The target is a DUF3024 domain-containing protein from Gammaproteobacteria.

Target sequence: MSQYTFPVTPQLNAISEFLSEAHARIQQNFTTINPVVGINQQMRASGIPADVITIDCLTSNRRILIILHDSTPDVARYQFGKRDRDPEKAYREIALNALTADQLYQWMGEYFSE

Starting antibody Fv, with each chain numbered sequentially: VH: EVQLVQSGAEVKKPGASVKVSCKASGYTFTLSFFYWVRQAPGQGLEWIGEIVDFLGIINFNEKFKSRATLTVDTSTSTAYLELSSLRSEDTAVYYCARGAGYRYWGQGTLVTVSS VL: DIQMTQSPSSLSASVGDRVTITCKASQNINSYLAWFQQKPGKAPKGLIYSASTLHSGVPSRFSGSGSGTDFTLTISSLQPEDFATYYCQQLYSSSRTFGQGTKVEIK

Predicted structure:
């Protein structure tokens, strides 16, 4: 059973490995948050060359949104928002090589504890 | 359960503008993106453009790029197509769509441009 | 723009027949192709995306195949409700284009 209908890009593969590590560390060190990671490649079915990653905290209704667009492979766009509404229009940028497991751990621990 | 409800039919004169709305409902959350397609009487489907608001992307069929404007009001989950400088050949049913692979479609809005 | 050419323009078939519609792209579009069904007086309905992936709720008698430039929509056993016009659309370039349509009439 395949979860993907499209090839996994190098960018998505790298972030997925860091997400897996950061998620495990969050579950070890926090009892009140249990983030749920979603990877959405379905925009590609509409010809939009981007993958969307959501990291959701269900108890606080908070969401970290990360966008990986094929035209900017060295950059991730991100936003701290909420699960039940559309993202704001302005995104912040981070170099992909700075989006490490430590960085993801820090984002999840800080934003989901607020 | 997702529903797209478009504004009602319009009759316009050549040179006027029209603004068609497309309200989405049935979401618990959404990533705003909409597609616009039209169909002239007795003709096939013609792609107008798309807006992927959360990515800051708007793509147009070059034929419409100078006359079309796509916007989204995220507070009401409503997309808009505005087409200016109307001509008789712009008479068509205008559809909005959304979802991966154009899964959900509005009911269509007939725009008639009479000479 | 990438031109999408459908064949045939129309066909007539009986209930139970296997129906095949082709779509040819003027250049390689990989598997970025969608199929749509439209009944008279109604909005189009998405059937297939990524050349071969059925949308949920679409009957399994519909299937899509192909990659590159040549694509096929197959209805394995035509039903009365399958009377419609079918369109392909390429989603490879940012200027999406539809095929001209194939009308399927039930005898």
């Amino acid at each position: 059973m395949s979860q993907y209908t499209f090839p996994v890009t190098p960018q998505l593969n790298a972030i997925s490995e860091f997400l897996s590590e950061a998620h495990a560390r969050i579950q070890q060190n926090f009892t009140t948050i249990n983030p749920v990671v979603g990877i959405n490649q379905q925009m590609r079915a509409s010809g939009i060359p981007a993958d969307v990653i959501t990291i959701d905290c269900l108890t606080s209704n908070r969401r970290i949104l990360i966008i990986l667009h094929d035209s900017t492979p060295d950059v991730a766009r991100y936003q701290f928002g909420k699960r039940d509404r559309d993202p704001e229009k302005a995104y912040r940028e981070i170099a992909l090589n700075a989006l490490t497991a430590d960085q993801l751990y820090q984002w999840m621990g800080e934003y989901f504890s607020e | 359960e997702v529903q797209l409800v478009q504004s009602g039919a319009e009759v316009k004169k050549p040179g006027a503008s029209v603004k068609v709305s497309c309200k989405a409902s049935g979401y618990t959350f959404t990533l705003s993106f909409f597609y616009w397609v039209r169909q002239a009487p007795g003709q096939g489907l013609e792609w107008i453009g798309e807006i992927v608001d959360f990515l800051g992307i708007i793509n147009f069929n070059e034929k419409f790029k100078s006359r079309a404007t796509l916007t989204v009001d995220t507070s009401t989950s409503t997309a808009y197509l505005e087409l200016s400088s109307l001509r008789s050949e712009d008479t068509a049913v205008y559809y909005c769509a959304r979802g991966a692979g154009y899964r959900y479609w509005g009911q269509g809005t007939l725009v008639t441009v009479s000479s | 723009d990438i031109q999408m050419t459908q064949s045939p323009s129309s066909l007539s078939a009986s209930v139970g027949d296997r129906v095949t519609i082709t779509c040819k792209a003027s250049q390689n579009i990989n598997s970025y192709l969608a199929w749509f069904q439209q009944k008279p007086g109604k909005a189009p309905k998405g059937l297939i995306y990524s050349a071969s992936t059925l949308h949920s709720g679409v009957p399994s008698r519909f299937s899509g195949s192909g990659s590159g430039t040549d694509f096929t929509l197959t209805i394995s056993s035509l039903q009365p409700e399958d009377f419609a016009t079918y369109y392909c659309q390429q989603l490879y370039s940012s200027s999406r284009t539809f095929g001209q349509g194939t009308k399927v009439e039930i005898k």

All the structures and binding effects described here are predicted by computation, and none has been measured.

The first mutant combines heavy D53→H, G99→A and A100→P, and gives a predicted gain over the starting design. In CDR-H3, heavy A100 rested against Q42 on the target's helix, and the proline reaches M43 as well, perhaps also stiffening the loop. Heavy F29 shifts from target R63 to the hydrophobic V52 and L65. Several polar contacts disappear: heavy G99 and Y35 lose their hydrogen bonds to target S46, and heavy H53 makes no lasting contact where the aspartate paired with target K89. Added nonpolar packing may outweigh these losses, though no single replacement can be credited. All three are kept in the template, the best design so far, on which the next mutant is built.

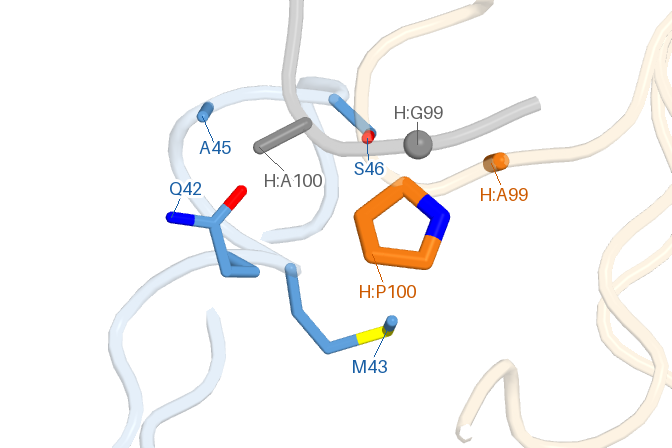
Heavy A100→P and G99→A beside target Q42, M43, A45 and S46, with old side chains in gray, new ones in orange and target residues in blue. Here and below, any dashes link polar atoms that lie close in one sampled model; the text goes by what most predictions agree on, which may be fewer bonds.

With heavy A99→G, heavy Y102→F and light Y92→S, predicted affinity decreases. Glycine recovers its backbone hydrogen bond to target S46, but phenylalanine, lacking a hydroxyl, loses the bond heavy Y102 made to that residue's backbone. Heavy P100 also lets go of target M43, while light 92 has no stable contact in either form. Restoring the glycine's bond is evidently not enough, and the template stays.

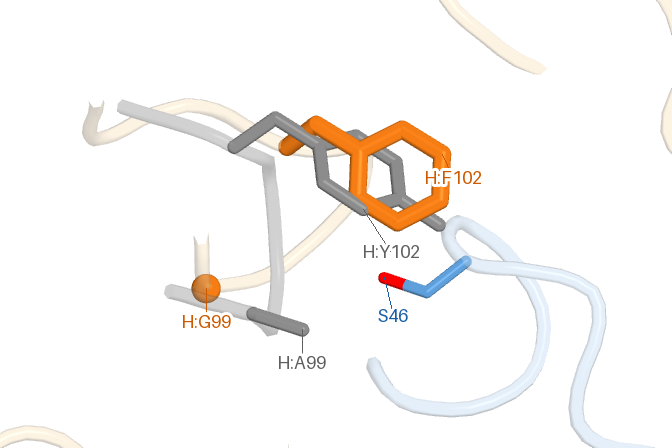
Heavy Y102→F and A99→G next to target S46.

Heavy H53→D, A99→L and Y102→D together bring a large predicted loss. The mutant cannot be placed reliably on the target, so its new contacts are unknown. Aspartate at heavy 53 was accommodated in the starting design, which shifts suspicion to CDR-H3. Leucine may be too bulky where alanine just grazed target S46, and D102 gives up the tyrosine's contacts there.

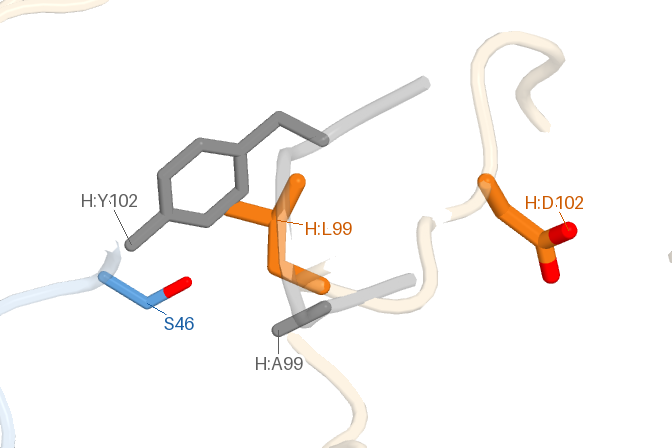
Heavy A99→L and Y102→D near target S46.

The next mutant carries heavy F29→D and L55→F, and the modelled interface deteriorates sharply, leaving no dependable binding mode. In the template both residues lie on hydrophobic side chains of the target's strands, F29 on V52 and L65, and L55 on I67. A carboxylate would be costly to bury at the first site, and a rigid ring may not fit the second.

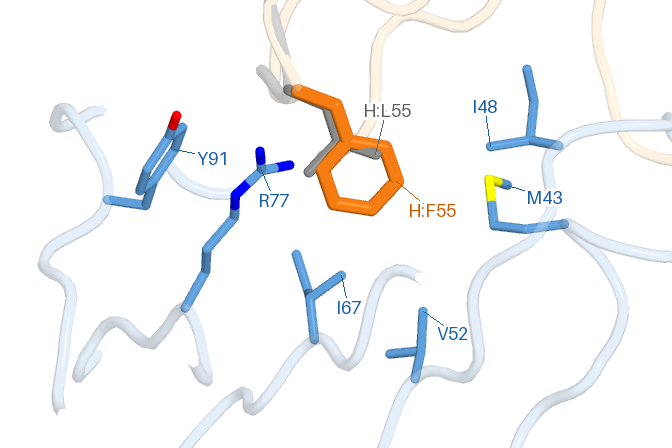
Heavy L55→F, laid onto the template's pose, among target M43, I48, V52, I67, R77 and Y91.

Pairing heavy F54→W with heavy R98→Y underperforms badly in silico, and the pose becomes uncertain. F54, in CDR-H2, nestles among target L65, I67, Q79, P87 and Y91, where a larger indole may lack room. R98 forms a salt bridge with target D86 that tyrosine cannot reproduce. Either change could be responsible.

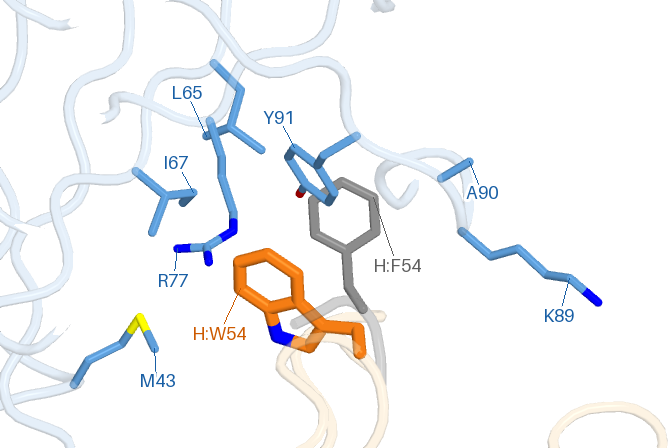
Heavy F54→W with target M43, L65, I67, R77, K89, A90 and Y91.

For heavy F54→V with heavy A99→H, the result is a predicted loss. No trustworthy complex emerges, but valine would probably leave part of the phenylalanine's hydrophobic site empty. Histidine meanwhile adds bulk beside target S46, where the better-ranked designs have only alanine or glycine.

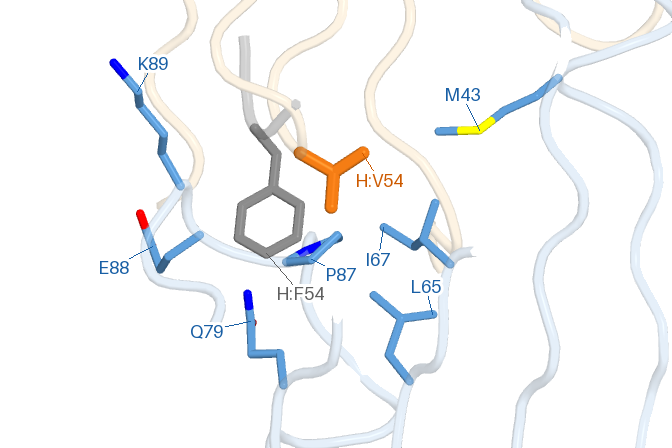
Heavy F54→V with target M43, L65, I67, Q79, P87, E88 and K89.

When heavy F54→W is combined with heavy R98→Q, predicted affinity falls steeply, again without a reliable pose. Glutamine is flexible and can donate hydrogen bonds, but it has no charge to offer target D86. Since the tryptophan is also present, the cost of losing that salt bridge cannot be separated from possible crowding at heavy 54.

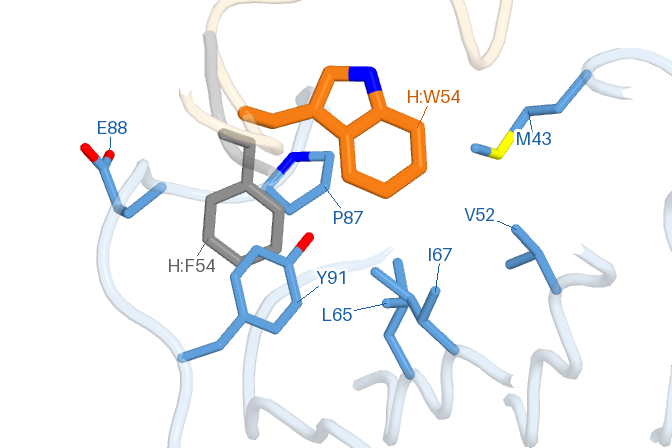
Heavy F54→W with target M43, V52, L65, I67, P87, E88 and Y91.

The mutant with heavy Y27→K, F54→W and Y102→F shows a large predicted loss. Its placement is unresolved. Lysine removes a ring that lay along target D84, R85 and D86, and F102 cannot make the tyrosine's hydrogen bond. Heavy R98 is intact here, so tryptophan is the factor common to three poor results, which suggests that it fits badly, although it is never tested alone.

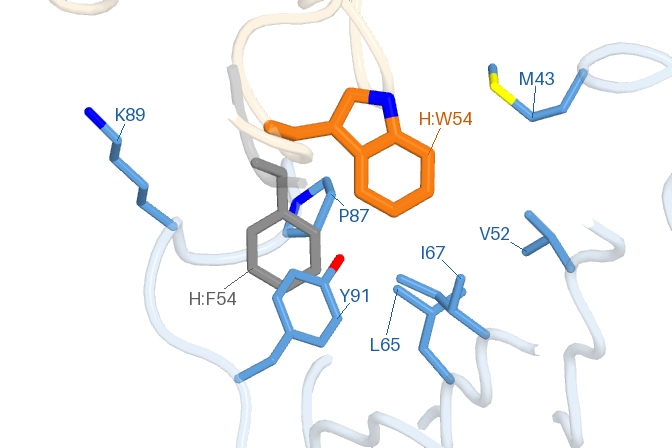
Heavy F54→W with target M43, V52, L65, I67, P87, K89 and Y91.

Heavy Y102→F with light Y49→E leaves predicted affinity essentially unchanged. The phenylalanine loses the hydrogen bond to target S46 and only brushes that residue. The glutamate, a framework residue, keeps the tyrosine's contact with target A45 and adds a hydrogen bond to Q42. The two effects may cancel, or both may be small. Neither replacement is retained.

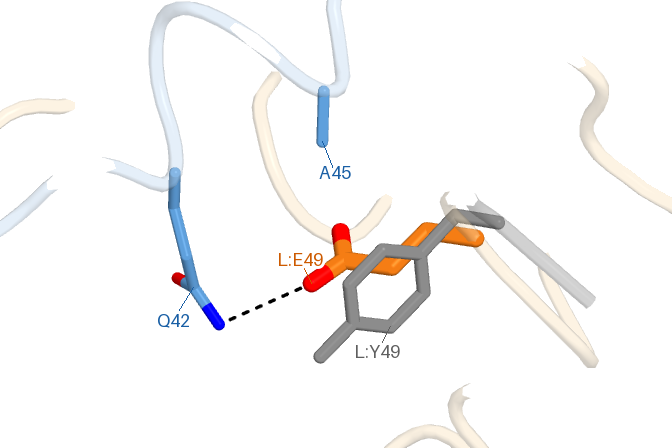
Light Y49→E beside target Q42 and A45.

With heavy L31→K, I57→L and Y102→F, the modelled interface deteriorates severely and no pose is convincing. F102 was tolerated in the previous mutant, and I57 only skims target I48 and H69. The likeliest cause is therefore the lysine, which brings a charge to where CDR-H1 leucine sat against the nonpolar target residues M43, I67 and P87.

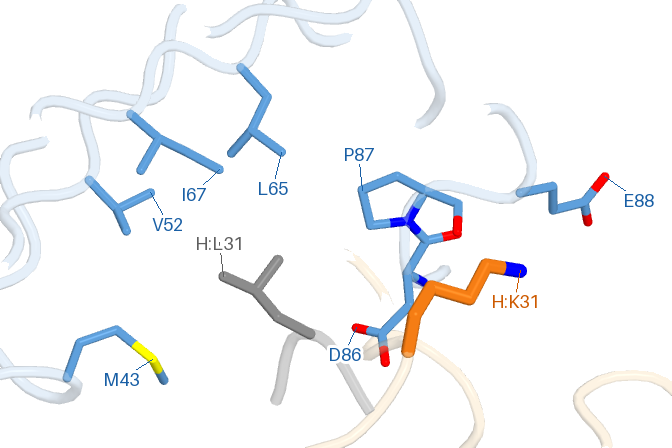
Heavy L31→K, superposed on the template's pose, with target M43, V52, L65, I67, D86, P87 and E88.

Heavy T28→A together with heavy T30→E underperforms the template in silico. T28 makes only glancing contact with target D86, whereas T30 hydrogen-bonds to it through both backbone and side chain. The mutant's geometry is uncertain, but glutamate would exchange a hydroxyl donor for a negative charge beside an aspartate, a plausible source of repulsion.

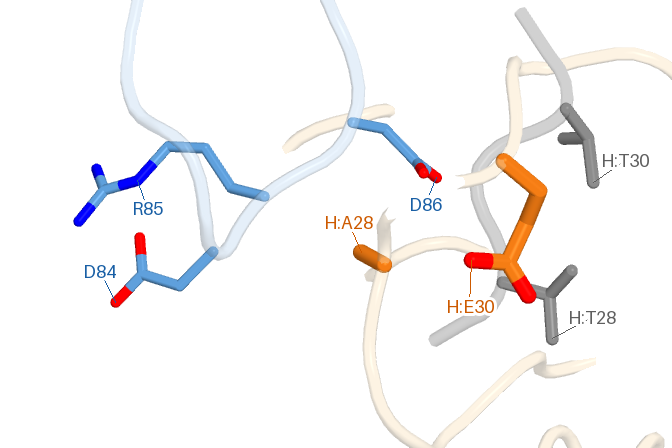
Heavy T30→E and T28→A beside target D84, R85 and D86.

Combining heavy Y102→E with light S94→N increases predicted affinity. The local contacts do not explain why: glutamate gives up the tyrosine's hydrogen bond and packing at target S46, and light 94 has no persistent contact before or after. Elsewhere, heavy H53 now hydrogen-bonds to the backbone of target P87 and leans on K89, while heavy F29 takes over from Y27 at target D84. The benefit may come from this reseating along the target's loop. Both replacements enter the template.

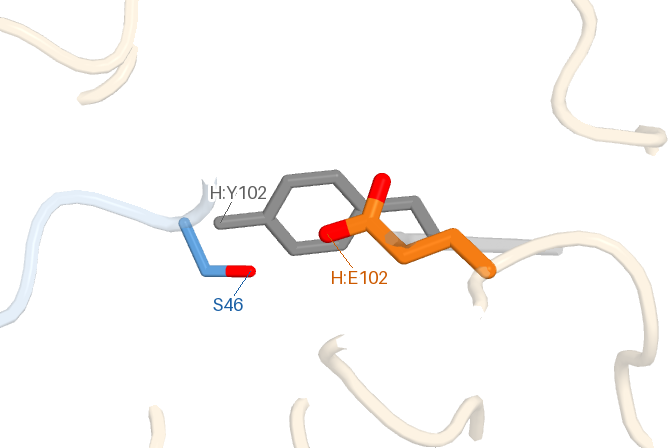
Heavy Y102→E near target S46.

On this template, heavy H53→D plus L55→W produces a large predicted loss, with no well-defined complex. Aspartate could in principle pair with target K89 again, but it would ordinarily be unable to donate a hydrogen bond to the P87 backbone as histidine can. Tryptophan may crowd target I67 and disturb the backbone hydrogen bond from heavy 55 to target R77, in keeping with the earlier phenylalanine mutant.

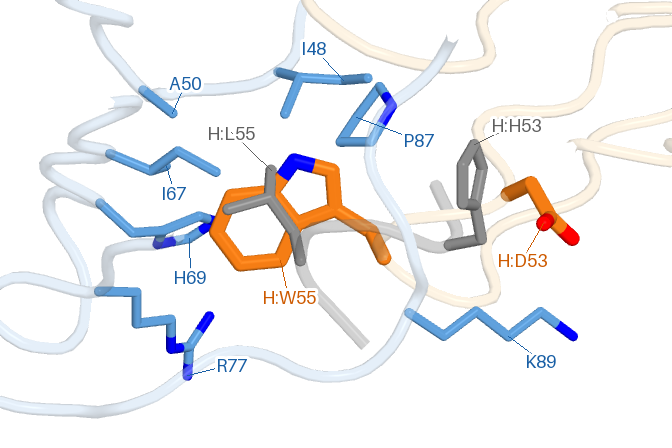
Heavy L55→W and H53→D with target I48, A50, I67, H69, R77, P87 and K89.

Heavy E102→R with light L91→V lowers predicted affinity. The arginine sits at the fringe of target A45 and S46, and the valine keeps the leucine's contact with S46 while adding G47. Heavy P100 even gains a backbone hydrogen bond to S46, though heavy F29 leaves target D84. These contacts offer no clear explanation, and the charge reversal cannot be separated from the shorter light-chain residue.

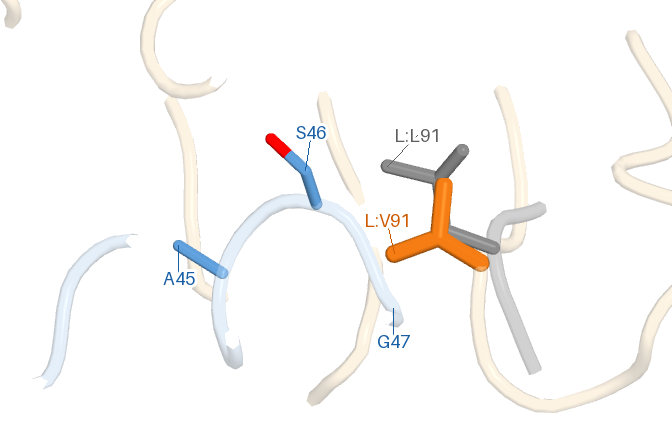
Light L91→V beside target A45, S46 and G47.

For heavy F54→Y and L55→D, the modelled interface is much poorer and the pose is unreliable. In the template, F54 lies against target M43, I67 and P87, and L55 also covers I67. Adding a hydroxyl and a carboxylate probably imposes a desolvation cost on this nonpolar patch.

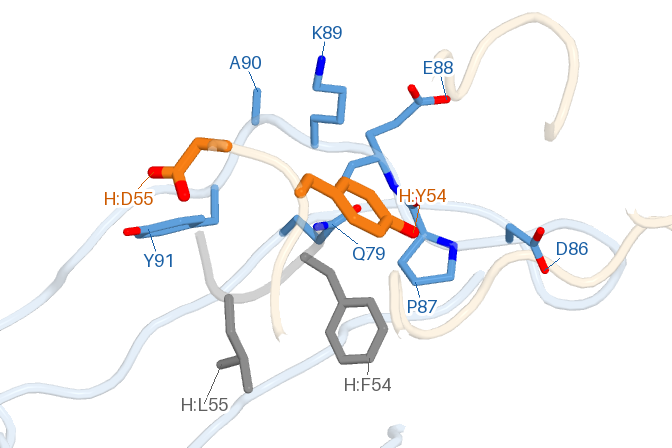
Heavy F54→Y and L55→D, overlaid on the template's pose, with target Q79, D86, P87, E88, K89, A90 and Y91.

The mutant bearing heavy T28→V and light Y49→E registers a predicted loss. Valine stays as marginal to target D86 as threonine was. The glutamate, which formed a hydrogen bond to target Q42 in the earlier background, now hardly reaches Q42 or A45. CDR-H2 also shifts: heavy H53 loses target P87 and K89, and heavy F54 trades P87 for Y91. The new packing, which includes heavy L31 on target I67 and heavy L55 on R77, apparently does not compensate.

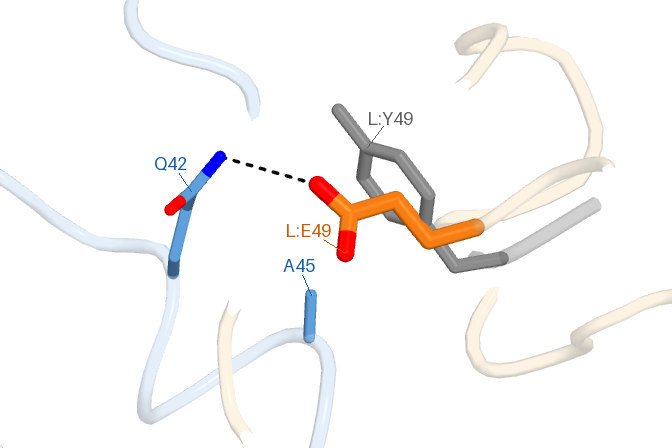
Light Y49→E near target Q42 and A45.

Heavy N59→P with light Y32→E underperforms by a wide margin in silico. With no credible pose, only the old contacts offer clues. Light Y32 rests on target F6, an aromatic pairing that glutamate cannot supply. Heavy N59 has little contact with target I48, but proline could distort the CDR-H2 backbone.

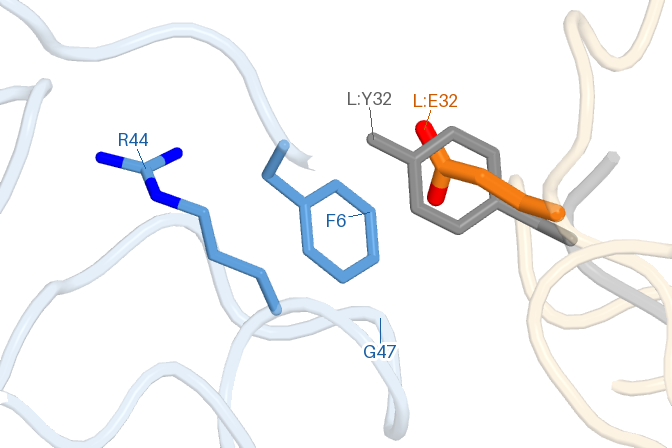
Light Y32→E with target F6, R44 and G47.

Heavy L31→I with light S50→L yields a large predicted gain. Isoleucine keeps the leucine's partners, target V52, L65 and P87. In CDR-L2, the serine scarcely reached target F6 and A45, whereas leucine packs against both. That added hydrophobic contact is the most evident explanation, though the two replacements are not tested separately. Heavy F29 also gains a backbone hydrogen bond to target R63, heavy Y27 replaces it at D84, and heavy L55 settles against R77. Both replacements are kept.

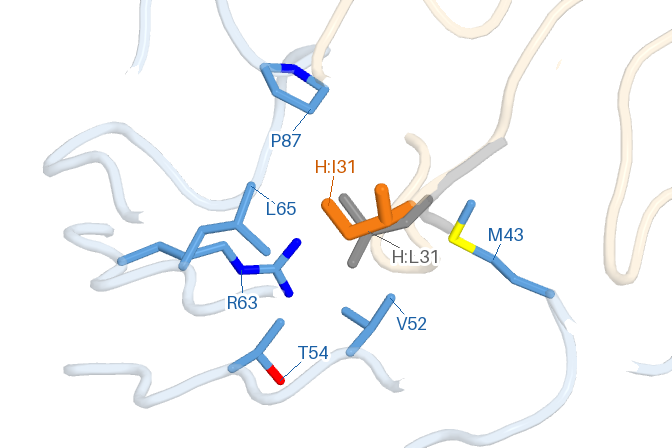
Heavy L31→I among target M43, V52, T54, R63, L65 and P87.

This mutant is the best design of the run, with a confidently modelled interface and a large predicted gain over the start. It carries heavy L31→I, D53→H, G99→A, A100→P and Y102→E, with light S50→L and S94→N.

Its sequence is: VH: EVQLVQSGAEVKKPGASVKVSCKASGYTFTISFFYWVRQAPGQGLEWIGEIVHFLGIINFNEKFKSRATLTVDTSTSTAYLELSSLRSEDTAVYYCARAPGERYWGQGTLVTVSS VL: DIQMTQSPSSLSASVGDRVTITCKASQNINSYLAWFQQKPGKAPKGLIYLASTLHSGVPSRFSGSGSGTDFTLTISSLQPEDFATYYCQQLYSNSRTFGQGTKVEIK

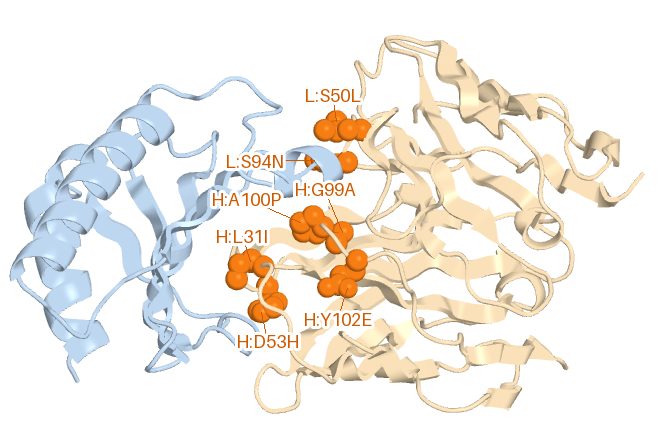
The final complex, with the target in pale blue, the binder in pale orange and the side chains that differ from the start as orange spheres.

The predictions favor a binder that covers the target's hydrophobic surface at M43, I48, V52, L65, I67 and P87 with closely fitting nonpolar side chains. That means a branched aliphatic residue at heavy 31, phenylalanine at heavy 54 and leucine at heavy 55, supported by heavy F33 and V52. A second patch, target F6 and A45, appears to suit an aromatic at light 32 and leucine at light 50. Along the target's helix, the favored design has a small residue at heavy 99, proline at heavy 100, tyrosine at light 49 and leucine at light 91, with light R96 bonding to the backbone of target G47 just beyond. On the loop around target D86, it keeps heavy R98 for the salt bridge and heavy H53 for the P87 backbone. Heavy 102 accepts glutamate and need not hydrogen-bond to target S46.

Since the replacements always come in combination, the cautions are inferences. The predictions disfavor charged residues at heavy 29, 31 and 55 or light 32, a larger, smaller or more polar side chain at heavy 54, aromatics at heavy 55, bulk at heavy 99, and either removing a positive charge or adding a negative one beside target D86.